The target is a bacterial MaoC family dehydratase.

Target sequence: MKATRIKVFSDEDIRKFAEVSGDTNAIHLDDEYAAKSRFGKRIVHGMLTASVVSAILGIDFPGLGTVYLSQSLQFKAPVFIGDQITAQVELIKYREERRIATFRTTCTNQDGVLVLDGEAVVLVPEG

Starting minibinder sequence: SREEMMRELRAINADFERKKAGLWKEFEAAGGTNKAFHILFEKVAVALAEKLRQDAAVEKKYQ

Folding the sequences together gives this model.
Amino acid sequence: MKATRIKVFSDEDIRKFAEVSGDTNAIHLDDEYAAKSRFGKRIVHGMLTASVVSAILGIDFPGLGTVYLSQSLQFKAPVFIGDQITAQVELIKYREERRIATFRTTCTNQDGVLVLDGEAVVLVPEG
Amino acid sequence: SREEMMRELRAINADFERKKAGLWKEFEAAGGTNKAFHILFEKVAVALAEKLRQDAAVEKKYQ
């Protein structure tokens, strides 16, 4: 069983993330630069793609009160503007004594291509 | 209208949050065990999938 969110990244999203994060790399913001790159067009920041996982964990499950302890990330493929990204979490384990949950965290695009893979460890909110 | 759409989306979210709160109570009543947590996650994931279907239907209604 998996918990999911779907996000389509726009030019506006990328520009907002660049402003907030300071990651103004031309590969994300400059069409002419990106056209000459190995990607052929602008790509979404890998960290912006990953942030959708955070929304699942912080809002959907475990939700409010969850504390992020760690997150591993492997960026498997580029994400382009307009791609439909399905972010999902799958519960791996829960350690009841410490209230610590471990999730496999993935993102796939509209073609079923795995673009991001990793693992989140969180402290589950107390009842 | 957009305001009507947002009102419906807020209602769907409120229903999901109410269901989730009930599922958390079931988890605690079952002793908060590892097994109970896996059941909790499975049930929340099902409820979330239904919420997403309802959200999509509302958005289509007002497009």

Every structure described here, and every gain, loss or lack of change in binding, is computed rather than measured.

What does the edit A45Y do in the binder's second helix? Predicted affinity is far lower than for the starting design. Alanine touches target M1, whereas tyrosine also reaches K2 and A3. However, binder F41 loses touch with target A3 and V89, and binder V46 with target M1, suggesting that the bulky ring disturbs its neighbours' packing.

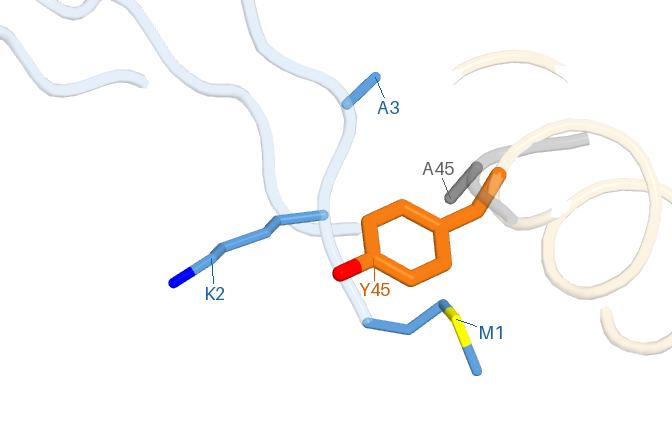
A45Y beside target M1, K2 and A3, with the old side chain in gray, the new one in orange and target residues in blue. Each close-up shows one of several predicted models, with close polar atoms joined by dashes; the text goes by what most predictions agree on, which may be fewer bonds.

How does L48A, a turn further along that helix, compare with the starting design? It is predicted to bind more weakly. Leucine rests against target A3 and D60, and alanine keeps no stable contact, probably because it is too short. New contacts from binder F16 to target D60 and from binder L52 to target I6 do not appear to compensate.

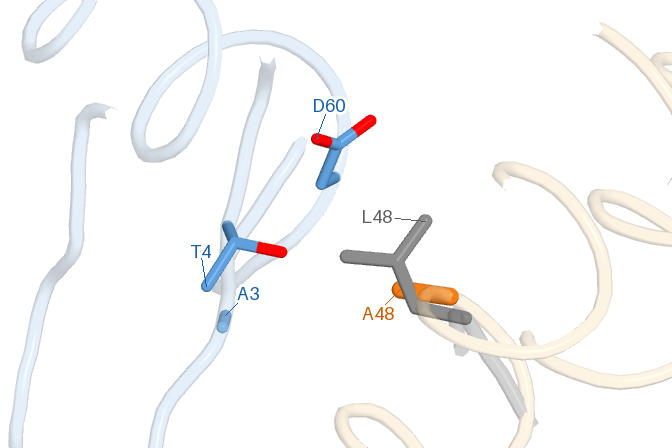
L48A with target A3, T4 and D60.

What happens when F27L in the first helix is paired with L40W in the second? The pair is predicted to impair binding severely. Originally, binder F27 lies against target Y94 and binder L40 against target F61. The variant cannot be placed reliably on the target, so lost aromatic packing and added bulk are only possible explanations, and neither edit can be singled out.

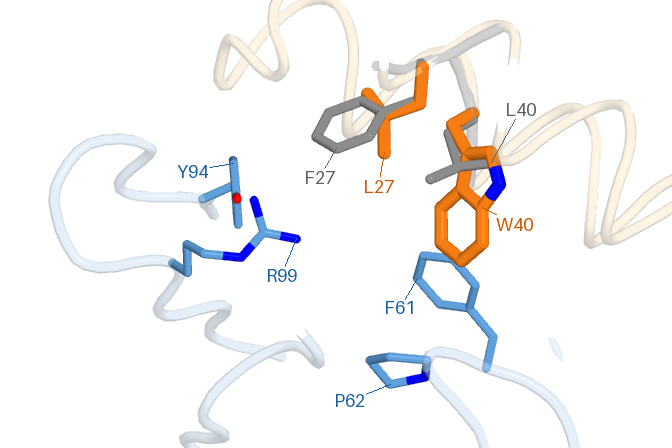
L40W and F27L laid onto the earlier design's pose, with target F61, P62, Y94 and R99.

And L40R on its own? Predicted affinity is much lower, so the starting design remains the best design so far. No dependable bound arrangement emerges. Leucine offers a nonpolar surface to the ring of target F61, and a long, charged arginine is plausibly a poor substitute.

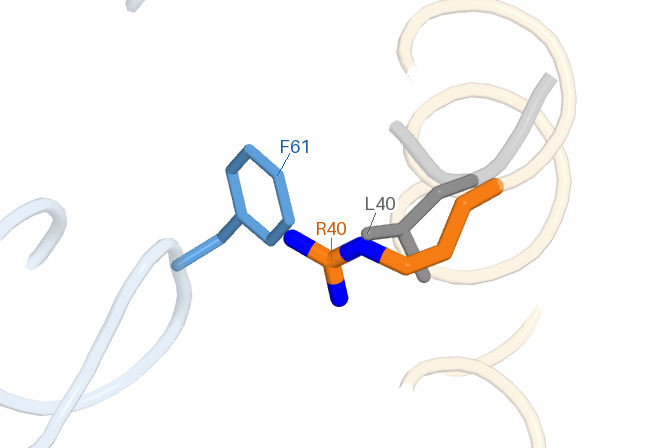
L40R overlaid on the earlier design's pose, next to target F61.

What follows from G32R, in the binder's loop, together with L52G in the second helix? This variant is predicted to bind more tightly, and both edits are carried forward in the best design so far. Binder G32 only grazes target Y94 and E96, while arginine hydrogen bonds to the backbone of target P125 and lies against E126, despite the nearby positive charge of target R99. Binder L52 has only a marginal contact with target T4, and glycine has no lasting one. The new loop contacts are a plausible source of the gain, but the edits are not tested separately.

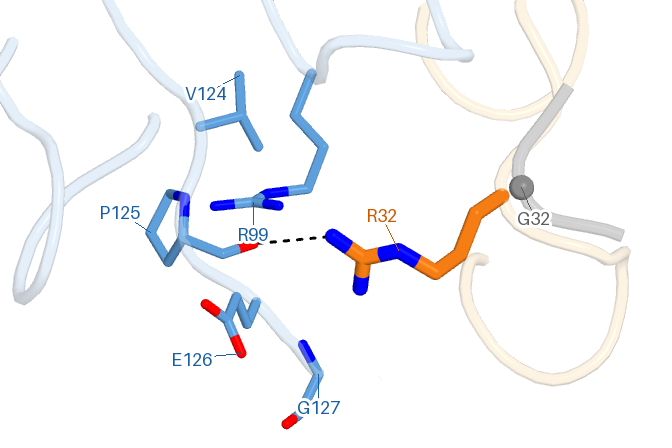
G32R among target R99, V124, P125, E126 and G127.

How does this design respond to W24T in the first helix? The edit is predicted to impair binding. Tryptophan spreads across target F61, P62 and V124, whereas threonine holds no consistent contact. A small, polar side chain seems unable to cover this nonpolar patch.

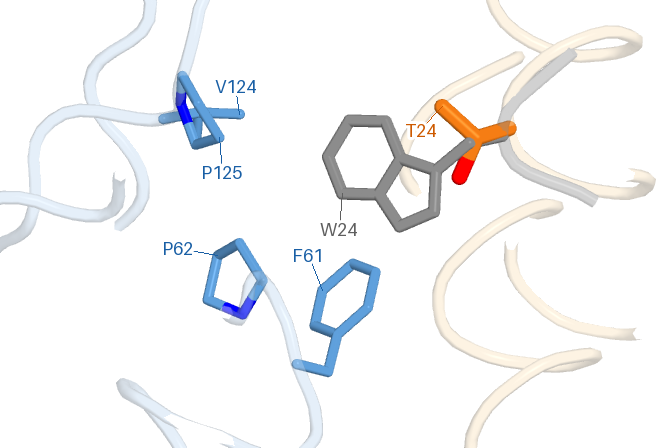
W24T with target F61, P62, V124 and P125.

What is the effect of N34H, at the start of the second helix? Predicted affinity is essentially unchanged, and N34 stays. Both residues make a backbone hydrogen bond to target E96, which may explain why the side chain can vary. Histidine adds packing against target Y94 without evident benefit.

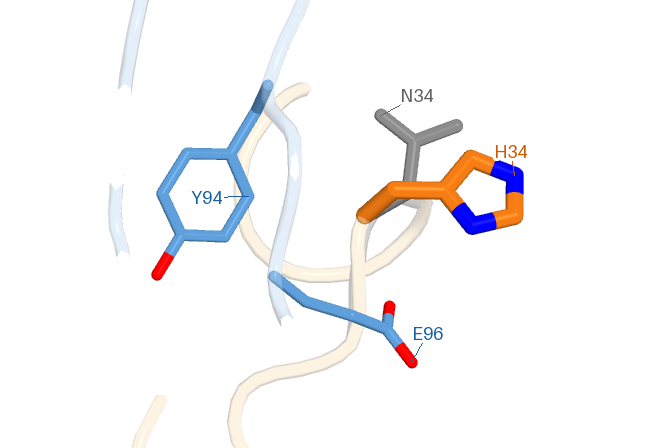
N34H beside target Y94 and E96.

How does F41L, in the second helix, fare? It is far inferior by the score. Phenylalanine fills a site formed by target M1, K2, A3, F61, V89, E90, L91 and F103, of which leucine reaches only M1, F61 and L91. Binder W24 also trades target F61 for P125, and binder V46 loses target M1. Being hydrophobic is apparently insufficient here without the reach and flat shape of a ring.

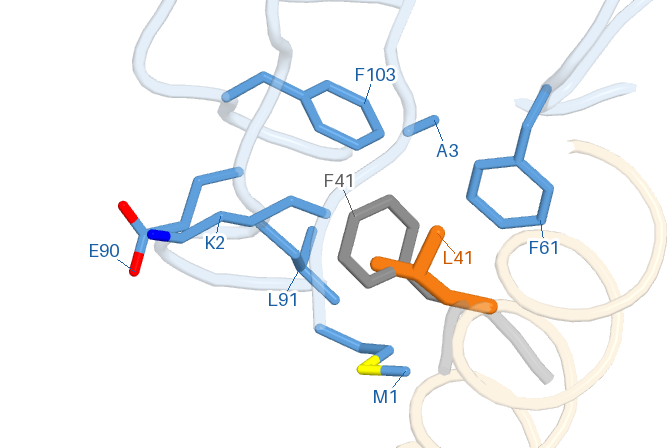
F41L surrounded by target M1, K2, A3, F61, E90, L91 and F103.

What comes of combining F27W in the first helix with F37I in the second? The variant is predicted to bind much more weakly. Before the edits, binder F27 meets target Y94, and binder F37 nestles among target F61, L91, Y94, A101 and V124. Afterwards, the binder's placement is too uncertain to read contacts from. Isoleucine may underfill its site, or tryptophan may crowd its own.

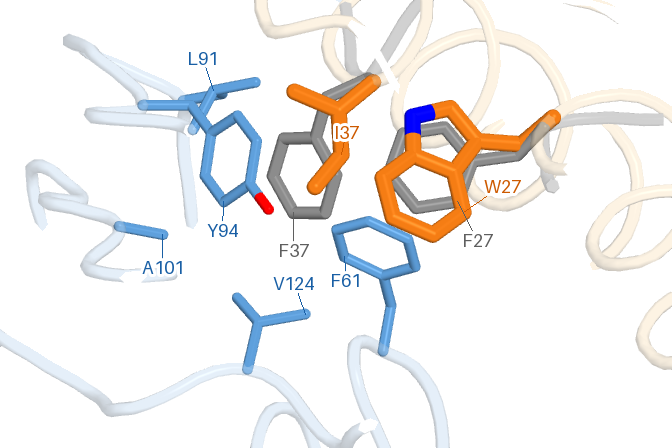
F37I and F27W superimposed on the earlier design's pose, with target F61, L91, Y94, A101 and V124.

What about T33S in the loop, along with F41H? Predicted affinity is lower. Serine, like threonine, merely brushes target Y94 and E96. Histidine retains only target F61 and L91 from the phenylalanine's site, and binder W24 parts from target F61. In return, binder E42 gains a hydrogen bond to the backbone of target M1, and binder A45 reaches target K2. The smaller, more polar ring is the likelier cause of the decline, although it is not isolated.

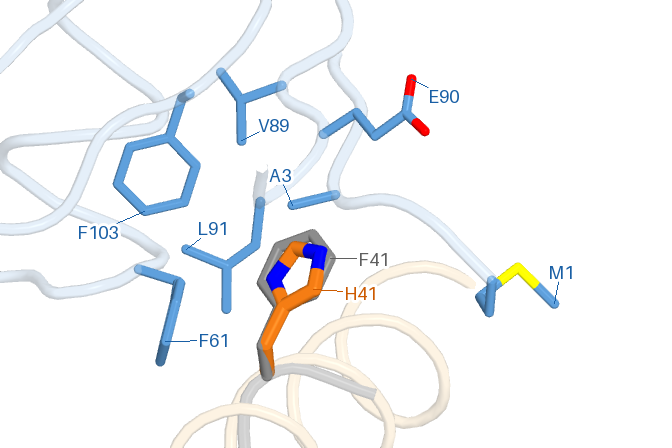
F41H with target M1, A3, F61, V89, E90, L91 and F103.

Where does T33N stand against the best design so far? It is about level by the score and is not kept. Either side chain only skims target Y94 and E96, so this loop position probably contributes little to the interface.

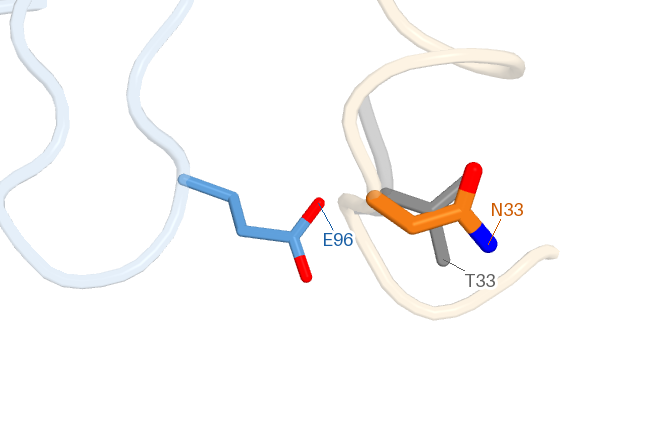
T33N near target E96.

What does L40E do in the second helix? It is predicted to impair binding greatly. Glutamate still lies against target F61, as leucine does, and binder W24 even gains target P125, so the contacts alone do not explain the drop. Taken with L40R, the result suggests that a charge of either sign is costly beside this aromatic ring, perhaps because it is partly shielded from water.

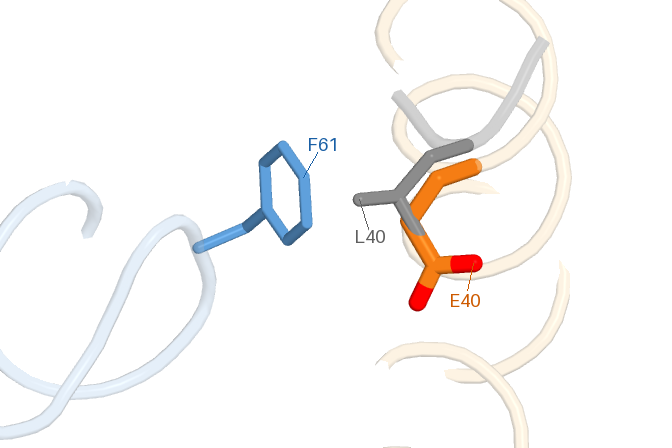
L40E next to target F61.

How does K20L, in the first helix, affect the design? Predicted affinity is far lower. Lysine hydrogen bonds to the backbone of target I59 and D60, and the leucine variant yields no trustworthy model of the complex. Leucine's side chain cannot donate hydrogen bonds, so the edit probably removes a polar anchor.

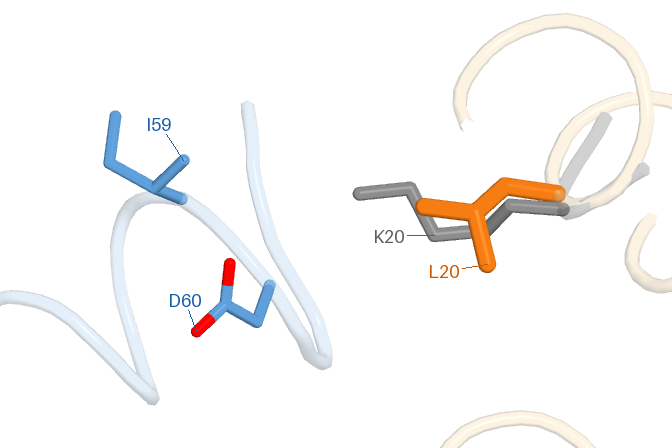
K20L laid onto the earlier design's pose, with target I59 and D60.

What results from W24A in the first helix plus T33H in the loop? This variant is far inferior by the score. Its position on the target is unresolved, leaving only the old contacts as a guide: binder W24 covers target F61, P62 and V124, while binder T33 hardly engages the target. Losing the tryptophan would fit the result for W24T, though histidine may add to the effect.

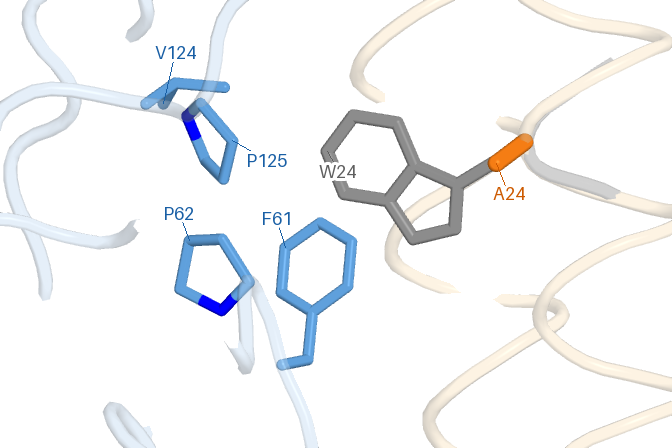
W24A overlaid on the earlier design's pose, with target F61, P62, V124 and P125.

What is the outcome of F41Y in the second helix? The edit is predicted to improve binding, and it joins G32R and L52G in the best design so far. Tyrosine keeps the ring's packing against target F61, V89, E90, L91 and F103, gives up M1 and K2, and hydrogen bonds to the backbone of A3 and V89. Its hydroxyl appears to find polar partners within a largely nonpolar site. Nearby, binder A45 gains target K2, and target M1 meets binder A49 while losing binder E42.

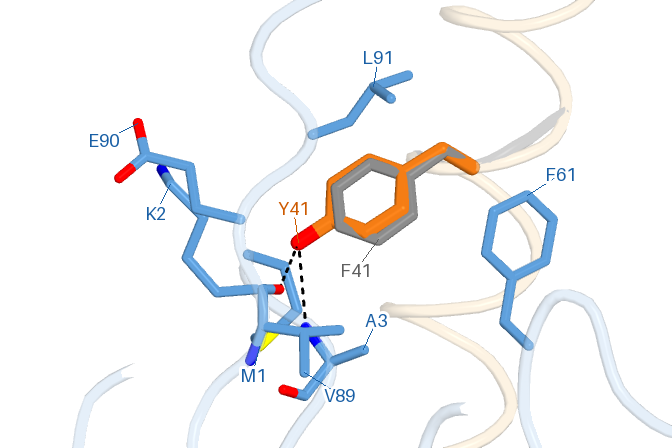
F41Y among target M1, K2, A3, F61, V89, E90 and L91.

With binder Y41 in place, what does V44Y do a helical turn away? The variant is predicted to bind far more weakly. Valine touches target F61, while tyrosine touches both F61 and D60 and hydrogen bonds to the latter's backbone. Yet binder K20 loses its own bond to that backbone, and binder A45 loses target A3. The larger residue seems to displace interactions worth more than those it adds.

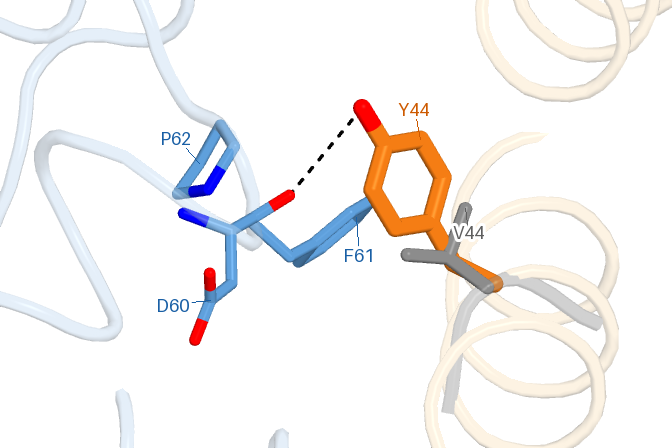
V44Y with target D60, F61 and P62.

How do H38L and L40E, both in the second helix, perform together? Predicted affinity is much lower. Binder H38 rests on target L91, which leucine scarcely reaches, and the glutamate stays against target F61. Binder W24 loses target F61, while binder R32 gains a hydrogen bond to the backbone of target E126. Given its earlier result alone, L40E could account for the decline, leaving the effect of H38L uncertain.

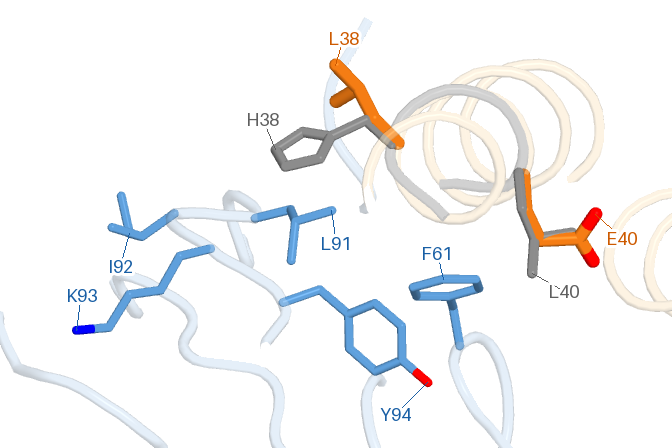
H38L and L40E with target F61, L91, I92, K93 and Y94.

What if E28R in the first helix accompanies Y41H in the second? The combination is predicted to impair binding sharply. Binder E28, which pairs with target R99 in the starting design, now hydrogen bonds to the backbone of target G127, and arginine merely touches that residue. Histidine loses the tyrosine's backbone bonds and meets only target F61 and L91. Elsewhere, binder W24 trades target F61 for G127, binder F27 leaves target Y94, and binder R32 moves away from target R99 and bonds to the backbone of E126. An underfilled site at position 41 would agree with earlier variants, but E28R may contribute too.

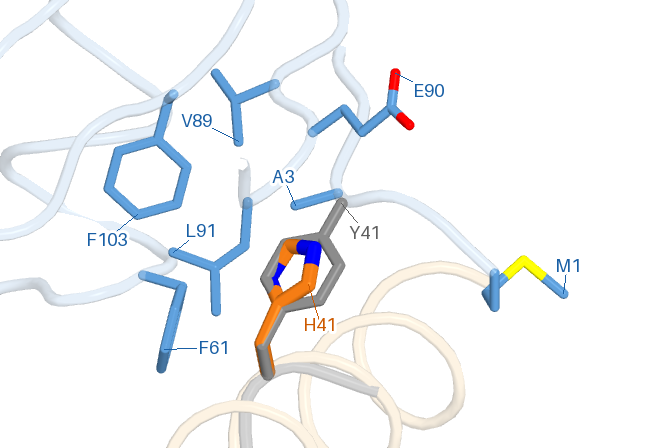
Y41H with target M1, A3, F61, V89, E90, L91 and F103.

How does the design take W24F in the first helix with R32M in the loop? The variant is inferior by the score, and neither edit is kept. Phenylalanine preserves the packing against target F61 and P62 but misses V124. Methionine only grazes target Y94 and E96, shedding the like charge near target R99 but also the bond to P125 and the contact with E126. The losses at either position could be responsible.

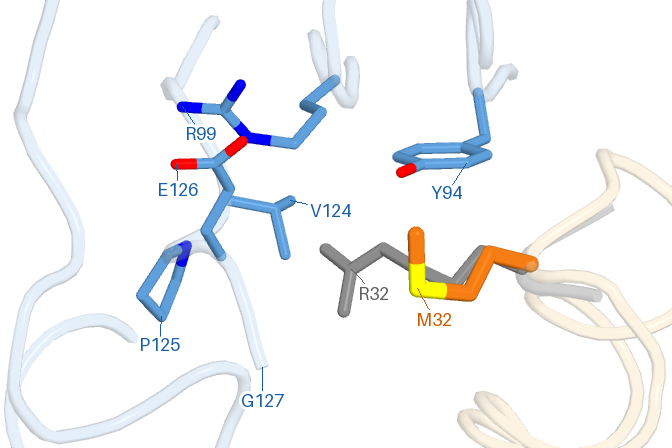
R32M with target Y94, R99, V124, P125, E126 and G127.

The best design overall carries G32R, F41Y and L52G. Its predicted affinity is far higher than that of the starting design, and its interface is modelled with confidence.

Final minibinder sequence: SREEMMRELRAINADFERKKAGLWKEFEAAGRTNKAFHILYEKVAVALAEKGRQDAAVEKKYQ

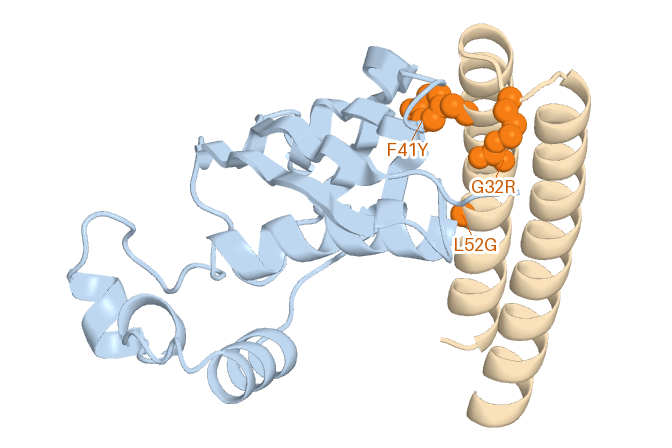
The whole final complex, with the target in pale blue, the binder in pale orange and the side chains that differ from the start as orange spheres.

Against this target, the predictions favor an aromatic core supported by hydrogen bonds to the target's backbone. Binder position 41 does best with tyrosine, which packs among target F61, L91 and F103 while bonding to A3 and V89. Binder position 24 favors tryptophan, broad enough to span target F61, P62 and V124. Binder F27 and F37 extend the packing to target Y94, although the case for keeping them rests on their contacts and on paired edits.

Around that core, the predictions favor lysine at binder position 20 for the backbone of target I59 and D60, leucine at binder position 40 against target F61, and leucine at binder position 48 against target A3 and D60. Binder R32, reaching target P125 and E126, also appears useful, though it is never changed alone. Binder positions 33 and 34 tolerate the polar replacements tried singly.

The predictions argue against shrinking binder positions 24, 41 or 48, removing the hydrogen bond donor at 20, or placing either charge at 40. They also favor compact side chains at 44 and 45, where tyrosine adds contacts of its own at the expense of its neighbours'.